The target is a bacterial DUF3077 domain-containing protein.

Target sequence: MSTRKNPPFSVDDSINDDNNPSSDLSTFQGCLKRIRDGEGSDGMLWPEENLSEGRRQSLARIDRAAVAILTAVEMLHAASRCESVATPNRHLDEGVVEGLFFACRELAELVCREVRPA

Starting minibinder sequence: SEQREKLRRQAATILRRSPNASEENRRLARAQARVLTADPDDEEARLEYQEEFVRLLTAQFPGLSSRRILLFVSAVGALNQ

Backbone model:
């Protein structure tokens, strides 16, 4: 009985067989390195084949950035609610909050750059 | 030289900022300090920092899926590429 074929983030063993330990899909580090340039937030290549490869890659990056911004905003919103009602030891660290704002700005700048046609 | 010494001081400041923080916050601070003092090409330090960031966010935001958190950390990491 093996759970190896169902890792926490999930992909099966039949896709890219990579001998790099950091590409091991049974680890978070391997999963983090898995996101390919050109894949959208759903993990699929951008489907509009009438577009150039460069444009599809840009749209995929925009999609990933937009979902990441949404996630950061949700975390910041929850942190703000927590500050108003929870004890201080349950608050998100101020350095992490600053990092979330910085990430939002950087991701939004990426979107601004990538949305323009080449 | 001057840039490396500035980064070392920033790392020391980060380590002091988390005296009463949760274990996840302390682990993240140590990993961040390692990244700041490591060689720029030290991918292992960077990946360890990303893993600790995922750990912290998972603990702090149990309502967010691990997929959403992983995508976020990966997207932020790609900005440094």
């Amino acid at each position: 009985m093996s759970t190896r074929k169902n890792p926490p983030f999930s992909v099966d063993d039949s896709i890219n067989d990579d001998n790099n330990p950091s590409s091991d899909l049974s680890t978070f580090q391997g999963c983090l390195k898995r996101i390919r340039d050109g894949e959208g937030s759903d993990g699929m290549l951008w489907p509009e084949e009438n577009l150039s490869e460069g444009r599809r890659q840009s749209l995929a990056r925009i999609d990933r950035a937009a979902v990441a911004i949404l996630t950061a905003v949700e975390m910041l919103h929850a942190a703000s609610r927590c500050e108003s009602v929870a004890t201080p030891n349950r608050h998100l660290d101020e350095g992490v909050v600053e990092g979330l704002f910085f990430a939002c700005r950087e991701l939004a700048e990426l979107v601004c750059r990538e949305v323009r046609p080449a | 030289s001057e840039q490396r010494e500035k980064l070392r001081r920033q790392a020391a400041t980060i380590l002091r900022r988390s005296p009463n923080a949760s274990e996840e916050n302390r682990r993240l601070a140590r990993a961040q300090a390692r990244v700041l003092t490591a060689d720029p090409d030290d991918e292992e330090a960077r990946l360890e920092y990303q893993e600790e960031f995922v750990r912290l966010l998972t603990a702090q935001f149990p309502g967010l899926s691990s997929r959403r958190i992983l995508l976020f950390v990966s997207a932020v990491g790609a900005l440094n590429q």

Every gain, loss and tie described here, like every structure, is computed rather than measured.

Step 1 makes the swap Leu70→Met in helix 4 of the binder, where the leucine rests against target Cys31. The variant ranks about level with the parent, meaning the best design so far, and is not kept. Methionine reaches target Phe28 and Leu32 as well as Cys31, but the wider hydrophobic contact brings no evident benefit.

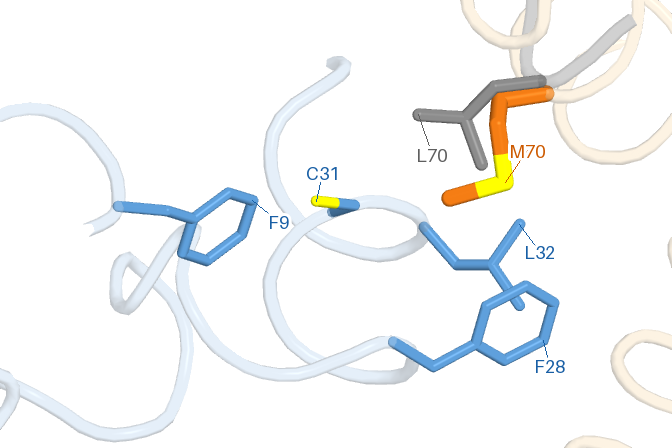
Leu70→Met near target Phe28, Cys31 and Leu32, with the old side chain gray, the new one orange and target residues blue. Here and below, any dashes link polar atoms that lie close in one sampled model; some don't hold up in repeat predictions, and the text doesn't count them.

Step 2 combines Leu64→Phe, Leu70→Phe and Ala75→Arg. The binder's loop residue Leu64 lies against target Thr71 and Met75; in helix 4, Leu70 meets target Cys31 and Ala75 grazes target Ala68 and Leu107. The set is predicted to impair binding severely and is dropped. No reliable bound arrangement emerges. All three side chains grow, so crowding is plausible, though no single swap can be blamed.

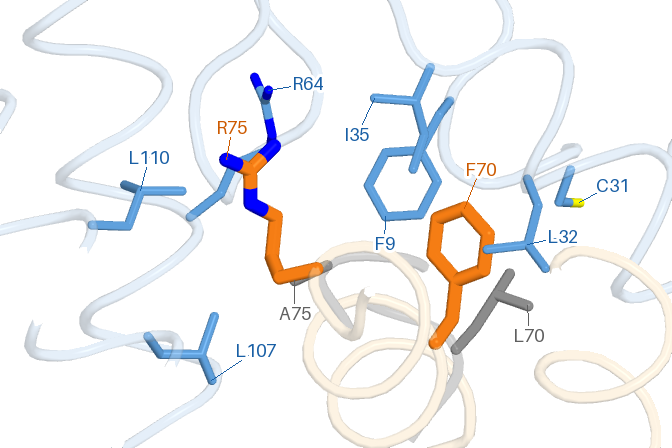
Leu70→Phe and Ala75→Arg with target Cys31, Leu32, Arg64 and Leu107.

Step 3 tries Phe61→Leu in the loop after binder helix 3, where the ring sits against target Met75, Ala78 and Leu92. This ranks far lower, and the parent stays. The binder can no longer be placed with confidence. Leucine is still hydrophobic, which suggests that this patch needs the ring's size or flat shape.

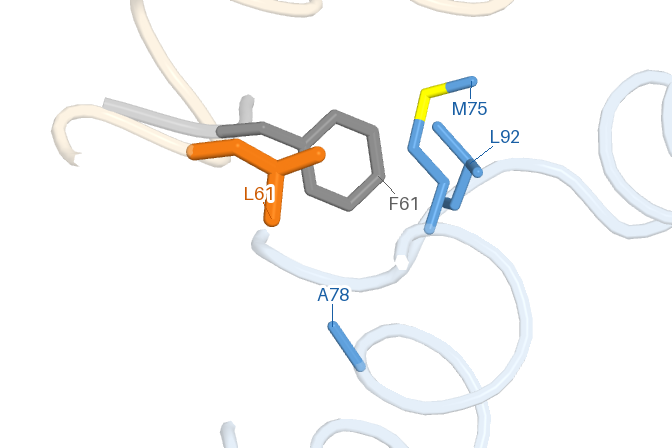
Phe61→Leu beside target Met75, Ala78 and Leu92.

Step 4 is Asn25→Val in binder helix 2, where the asparagine only brushes target Asp93 and Val96. The swap is predicted to improve binding, and the variant becomes the parent. Valine settles against target Asp93, while binder Leu70 picks up target Phe28. A nonpolar side chain offers aspartate no special chemistry, so the gain may reflect a small change in how this particular design sits.

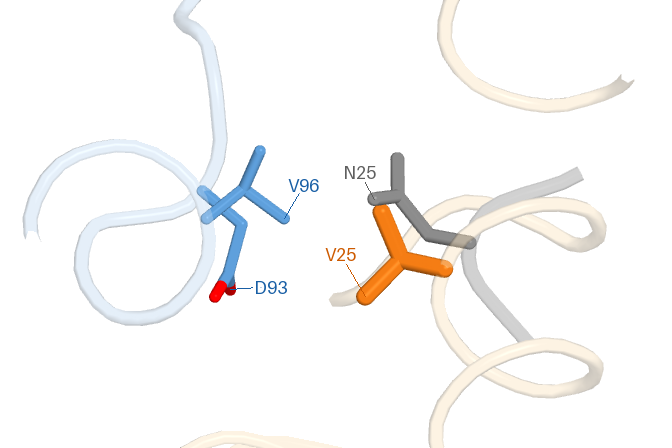
Asn25→Val next to target Asp93 and Val96.

Step 5 puts Leu71→Asn into binder helix 4, replacing a side chain that touches target Ile35, Ser41, Arg64 and Val67. The ranking is essentially unchanged, and the parent is retained. Asparagine keeps target Ser41 and Arg64 and hydrogen-bonds to the latter's backbone, perhaps offsetting the lost hydrophobic contacts.

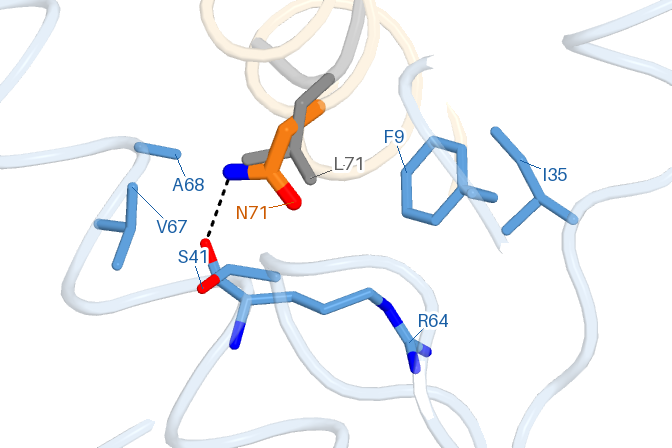
Leu71→Asn among target Ile35, Ser41, Arg64 and Val67.

Step 6 tests Gln60→Tyr in binder helix 3. The glutamine leans on target Leu92 and hydrogen-bonds to the backbone of target Arg90. Predicted binding stays about the same, so the swap is not adopted. Tyrosine holds on to Leu92 without the hydrogen bond, and binder Lys6 loses target Phe102. That hydrogen bond appears dispensable.

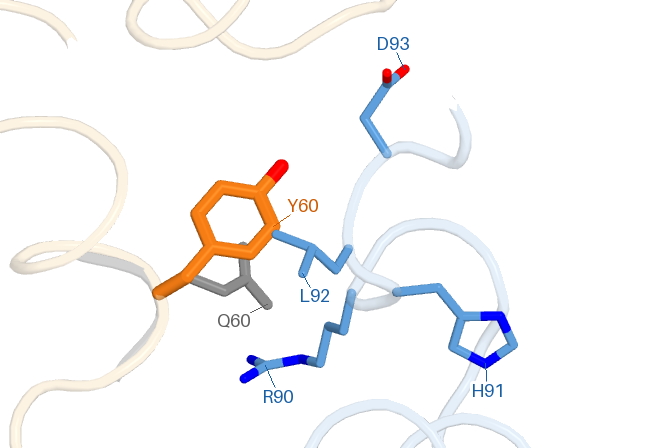
Gln60→Tyr along target Arg90, His91, Leu92 and Asp93.

Step 7 pairs Val25→Thr with Phe61→Leu. The binder's valine contacts target Asp93, and its phenylalanine covers target Met75, Ala78 and Leu92. The variant is expected to be a much weaker binder and is discarded. Its placement on the target is uncertain. Phe61→Leu alone behaved this way in step 3, so it probably suffices to explain the drop; the effect of threonine is unknown.

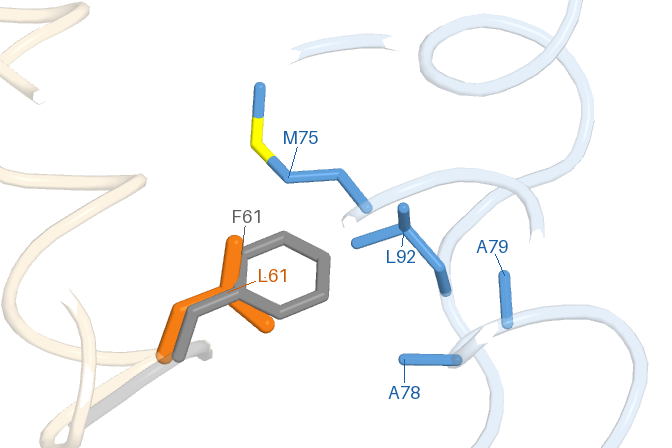
Phe61→Leu with target Met75, Ala78, Ala79 and Leu92.

Step 8 makes Leu47→Ile in binder helix 3 and Gln81→Met at the C-terminus. The leucine touches target Gln29, while the glutamine has no lasting partner on the target. The pair ranks lower, leaving the parent in place. Neither new residue holds a target contact, and binder Phe61 slips off target Ala78. Branching near the backbone makes isoleucine less suited to a helix, which might contribute, but the swaps are not tested separately.

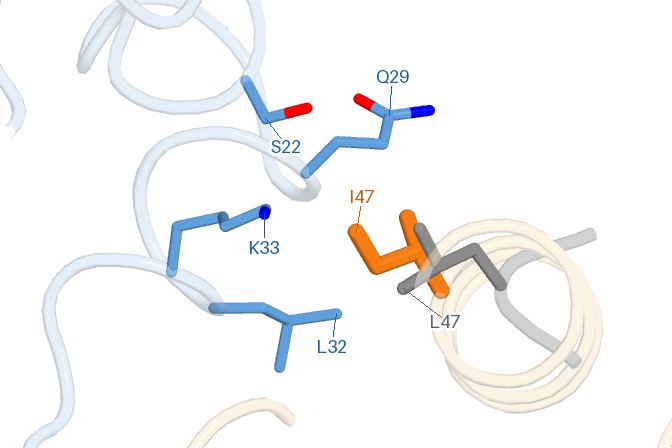
Leu47→Ile near target Gln29, Leu32 and Lys33.

Step 9 applies Phe61→Met to the binder ring that lies on target Met75, Ala78 and Leu92. It is predicted to impair binding greatly and is not kept. Methionine reaches Met75 and Leu92 but misses Ala78. Together with the leucine result, this suggests that an aliphatic chain cannot replace the broad, rigid aromatic face.

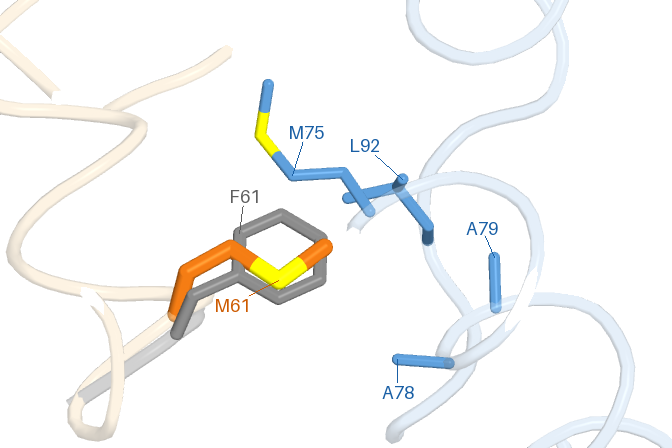
Phe61→Met facing target Met75, Ala78, Ala79 and Leu92.

Step 10 introduces Leu56→Arg in binder helix 3, where the leucine meets target Val96. The design ranks far below the parent and is dropped. It yields no trustworthy complex. A long, charged side chain in a nonpolar spot could disturb either the interface or the binder's own fold.

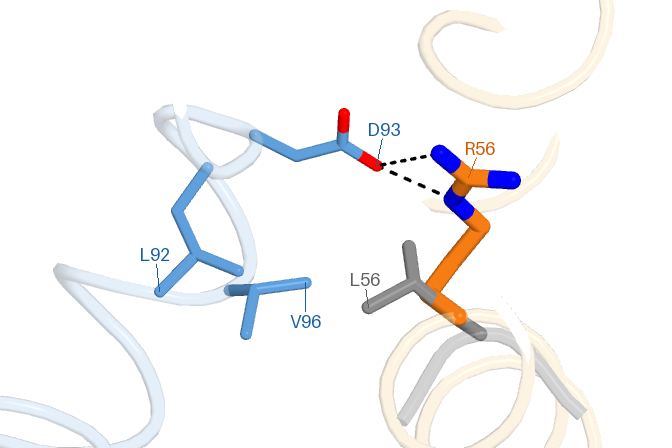
Leu56→Arg near target Leu92, Asp93 and Val96.

Step 11 is Arg67→His in binder helix 4. The arginine lies along target Asp42 and hydrogen-bonds to the target backbone at Ser41 and Asp42. The predicted effect is neutral, and the parent stands. Histidine retains only the bond to Ser41, so arginine's length and charge seem unnecessary at this target loop.

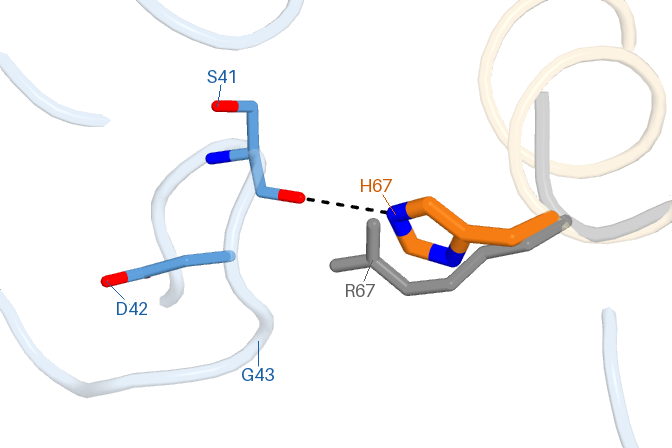
Arg67→His beside target Ser41, Asp42 and Gly43.

Step 12 tries Leu57→Val in binder helix 3, at a residue touching target Met75. The variant is expected to bind far more weakly and is set aside. No dependable binding mode is found. The shorter valine may leave a gap or destabilize the helix.

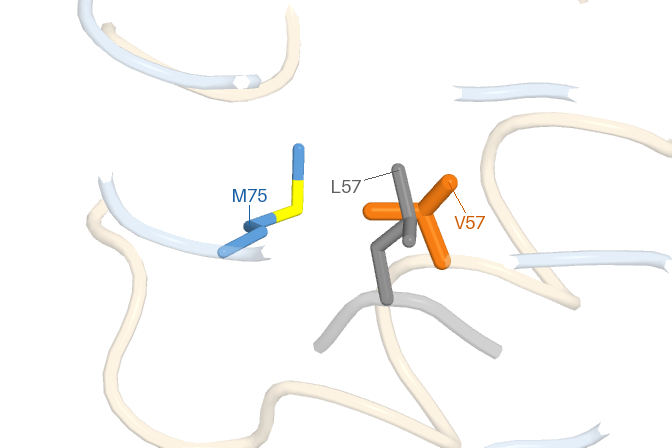
Leu57→Val with target Met75.

Step 13 joins Ser22→Asn, in a binder loop with no persistent target contact, to Glu51→Arg in helix 3, where the glutamate rests on target Phe28. The design ranks higher and becomes the parent. Asparagine still finds no steady partner, and arginine rests on the same Phe28, so the contacts do not explain the gain. A positive charge may better suit the target's nearby aspartates, but neither swap is isolated.

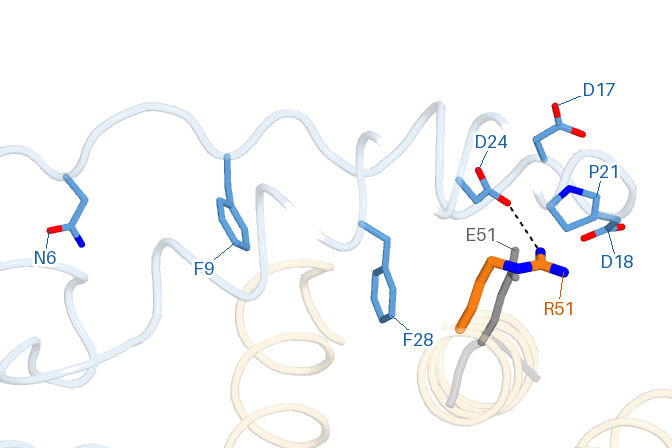
Glu51→Arg with target Asp17, Asp18, Asp24 and Phe28.

Step 14 combines Val25→Asn and Gln60→Arg, at binder positions that touch target Asp93 and Leu92, respectively. The pair is predicted to impair binding and is not carried forward. Both contacts persist, arginine lies against target Arg90 and hydrogen-bonds to its backbone, and binder Asn22 bonds to the backbone of target Asn89. Repulsion between the two arginines may outweigh these additions, although losing the valine could also matter.

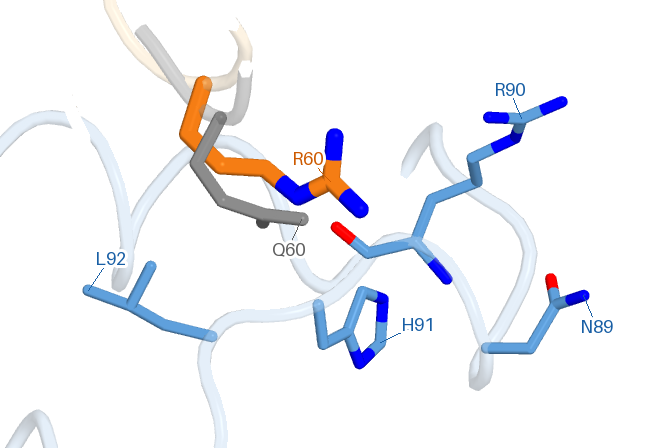
Gln60→Arg alongside target Asn89, Arg90, His91 and Leu92.

Step 15 makes Val25→Asn, Leu47→Glu and Leu71→Asn together. In the parent, Val25 touches target Asp93, Leu47 touches target Phe28 and Gln29, and Leu71 touches target Ile35, Ser41, Arg64 and Val67. The result is expected to be a stronger binder and takes over as the parent. Binder Asn25 and Glu47 only skim the target, while Asn71 meets target Ser41 and Arg64 and again bonds to the Arg64 backbone.

Elsewhere, binder Leu7 and Gln10 gain target Phe102, and binder Thr13 gains target Glu98. Binder Leu56, Leu57 and Leu79 lose target Val96, Met75 and Leu107, respectively. The benefit may come from a shift that engages helix 1 more fully. No single swap earns the credit: on their own, Leu71→Asn was neutral and valine outranked asparagine at position 25.

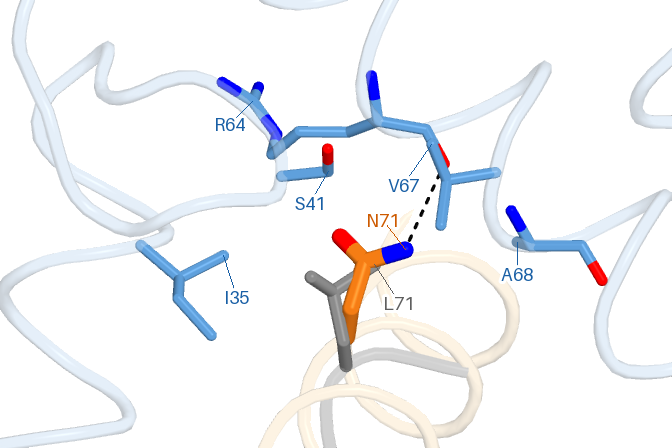
Leu71→Asn with target Ile35, Ser41, Arg64, Val67 and Ala68.

Step 16 brings in Arg17→Lys, Ser18→His and Arg51→Met. In binder helix 1, Arg17 lies against target Glu94, forms a salt bridge with target Glu98 and shares a backbone hydrogen bond with target Gly95. Binder Ser18, in the next loop, hydrogen-bonds to target Asp93, and binder Arg51 sits on target Phe28. The combination ranks far lower and is discarded.

Lysine makes no stable target contact, whereas histidine keeps the Asp93 bond and methionine touches target Phe28 and Gln29. Binder Leu70 gains target Leu32, and binder Leu36 loses target Phe102. Losing arginine's hold on the acidic patch is a likely cause, though the other swaps may contribute.

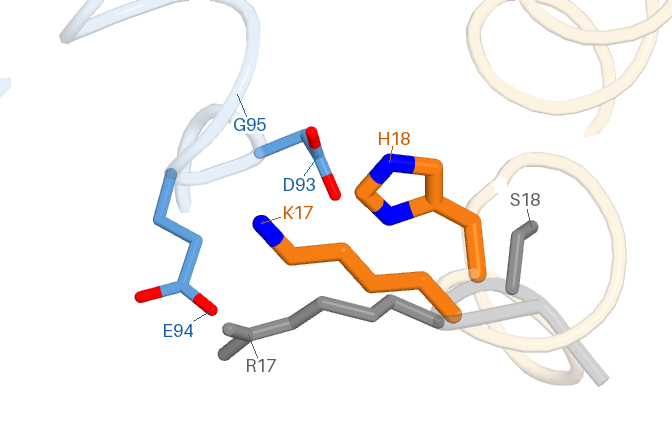
Arg17→Lys and Ser18→His near target Asp93, Glu94 and Gly95, with the old binder superimposed on the new pose.

Step 17 tests Gln3→Met in binder helix 1, where the glutamine just reaches target Glu106. It ranks about even with the parent and is not kept. Methionine's contact is equally marginal, suggesting that this position contributes little.

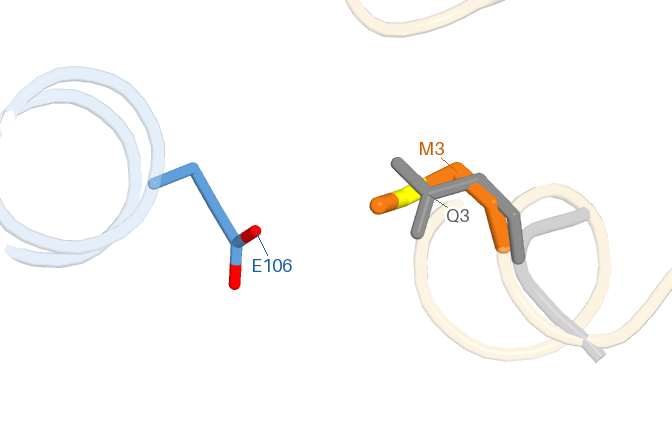
Gln3→Met near target Glu106.

The best design overall comes from step 15 and ranks far higher than the start, with a confidently predicted interface. It carries Ser22→Asn, Leu47→Glu, Glu51→Arg and Leu71→Asn, while position 25 has returned to asparagine.

Final sequence: SEQREKLRRQAATILRRSPNANEENRRLARAQARVLTADPDDEEAREEYQREFVRLLTAQFPGLSSRRILNFVSAVGALNQ

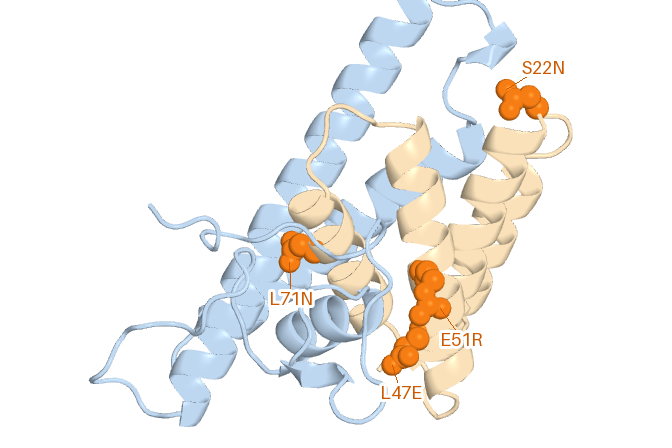
The final complex, with the target pale blue, the binder pale orange and side chains that differ from the start as orange spheres.

The predictions favor a binder with a hydrophobic center and well-matched polar edges. The clearest preference is for phenylalanine at binder position 61, against target Met75 and Leu92. Leucine is favored over arginine at 56 and over valine at 57, even though neither leucine keeps its target contact in the final model. Binder Phe72, never varied, covers a broad nonpolar patch that includes target Ala68, Met75 and Leu100, while binder Lys6, Leu7, Gln10 and Leu36 gather on target Phe102.

Around these, the modelled interface pairs positive side chains with target glutamates: binder Lys6 with Glu106, Arg17 with Glu98 and Arg68 with Glu74. Arginine appears preferable at binder positions 17 and 51, though that evidence comes from combined swaps. The binder tolerates methionine at 3 and 70, tyrosine at 60, histidine at 67 and asparagine at 71. The predictions disfavor replacing the ring at 61 with an aliphatic chain, enlarging 64, 70 and 75 together and, less certainly, placing a positive charge beside target Arg90.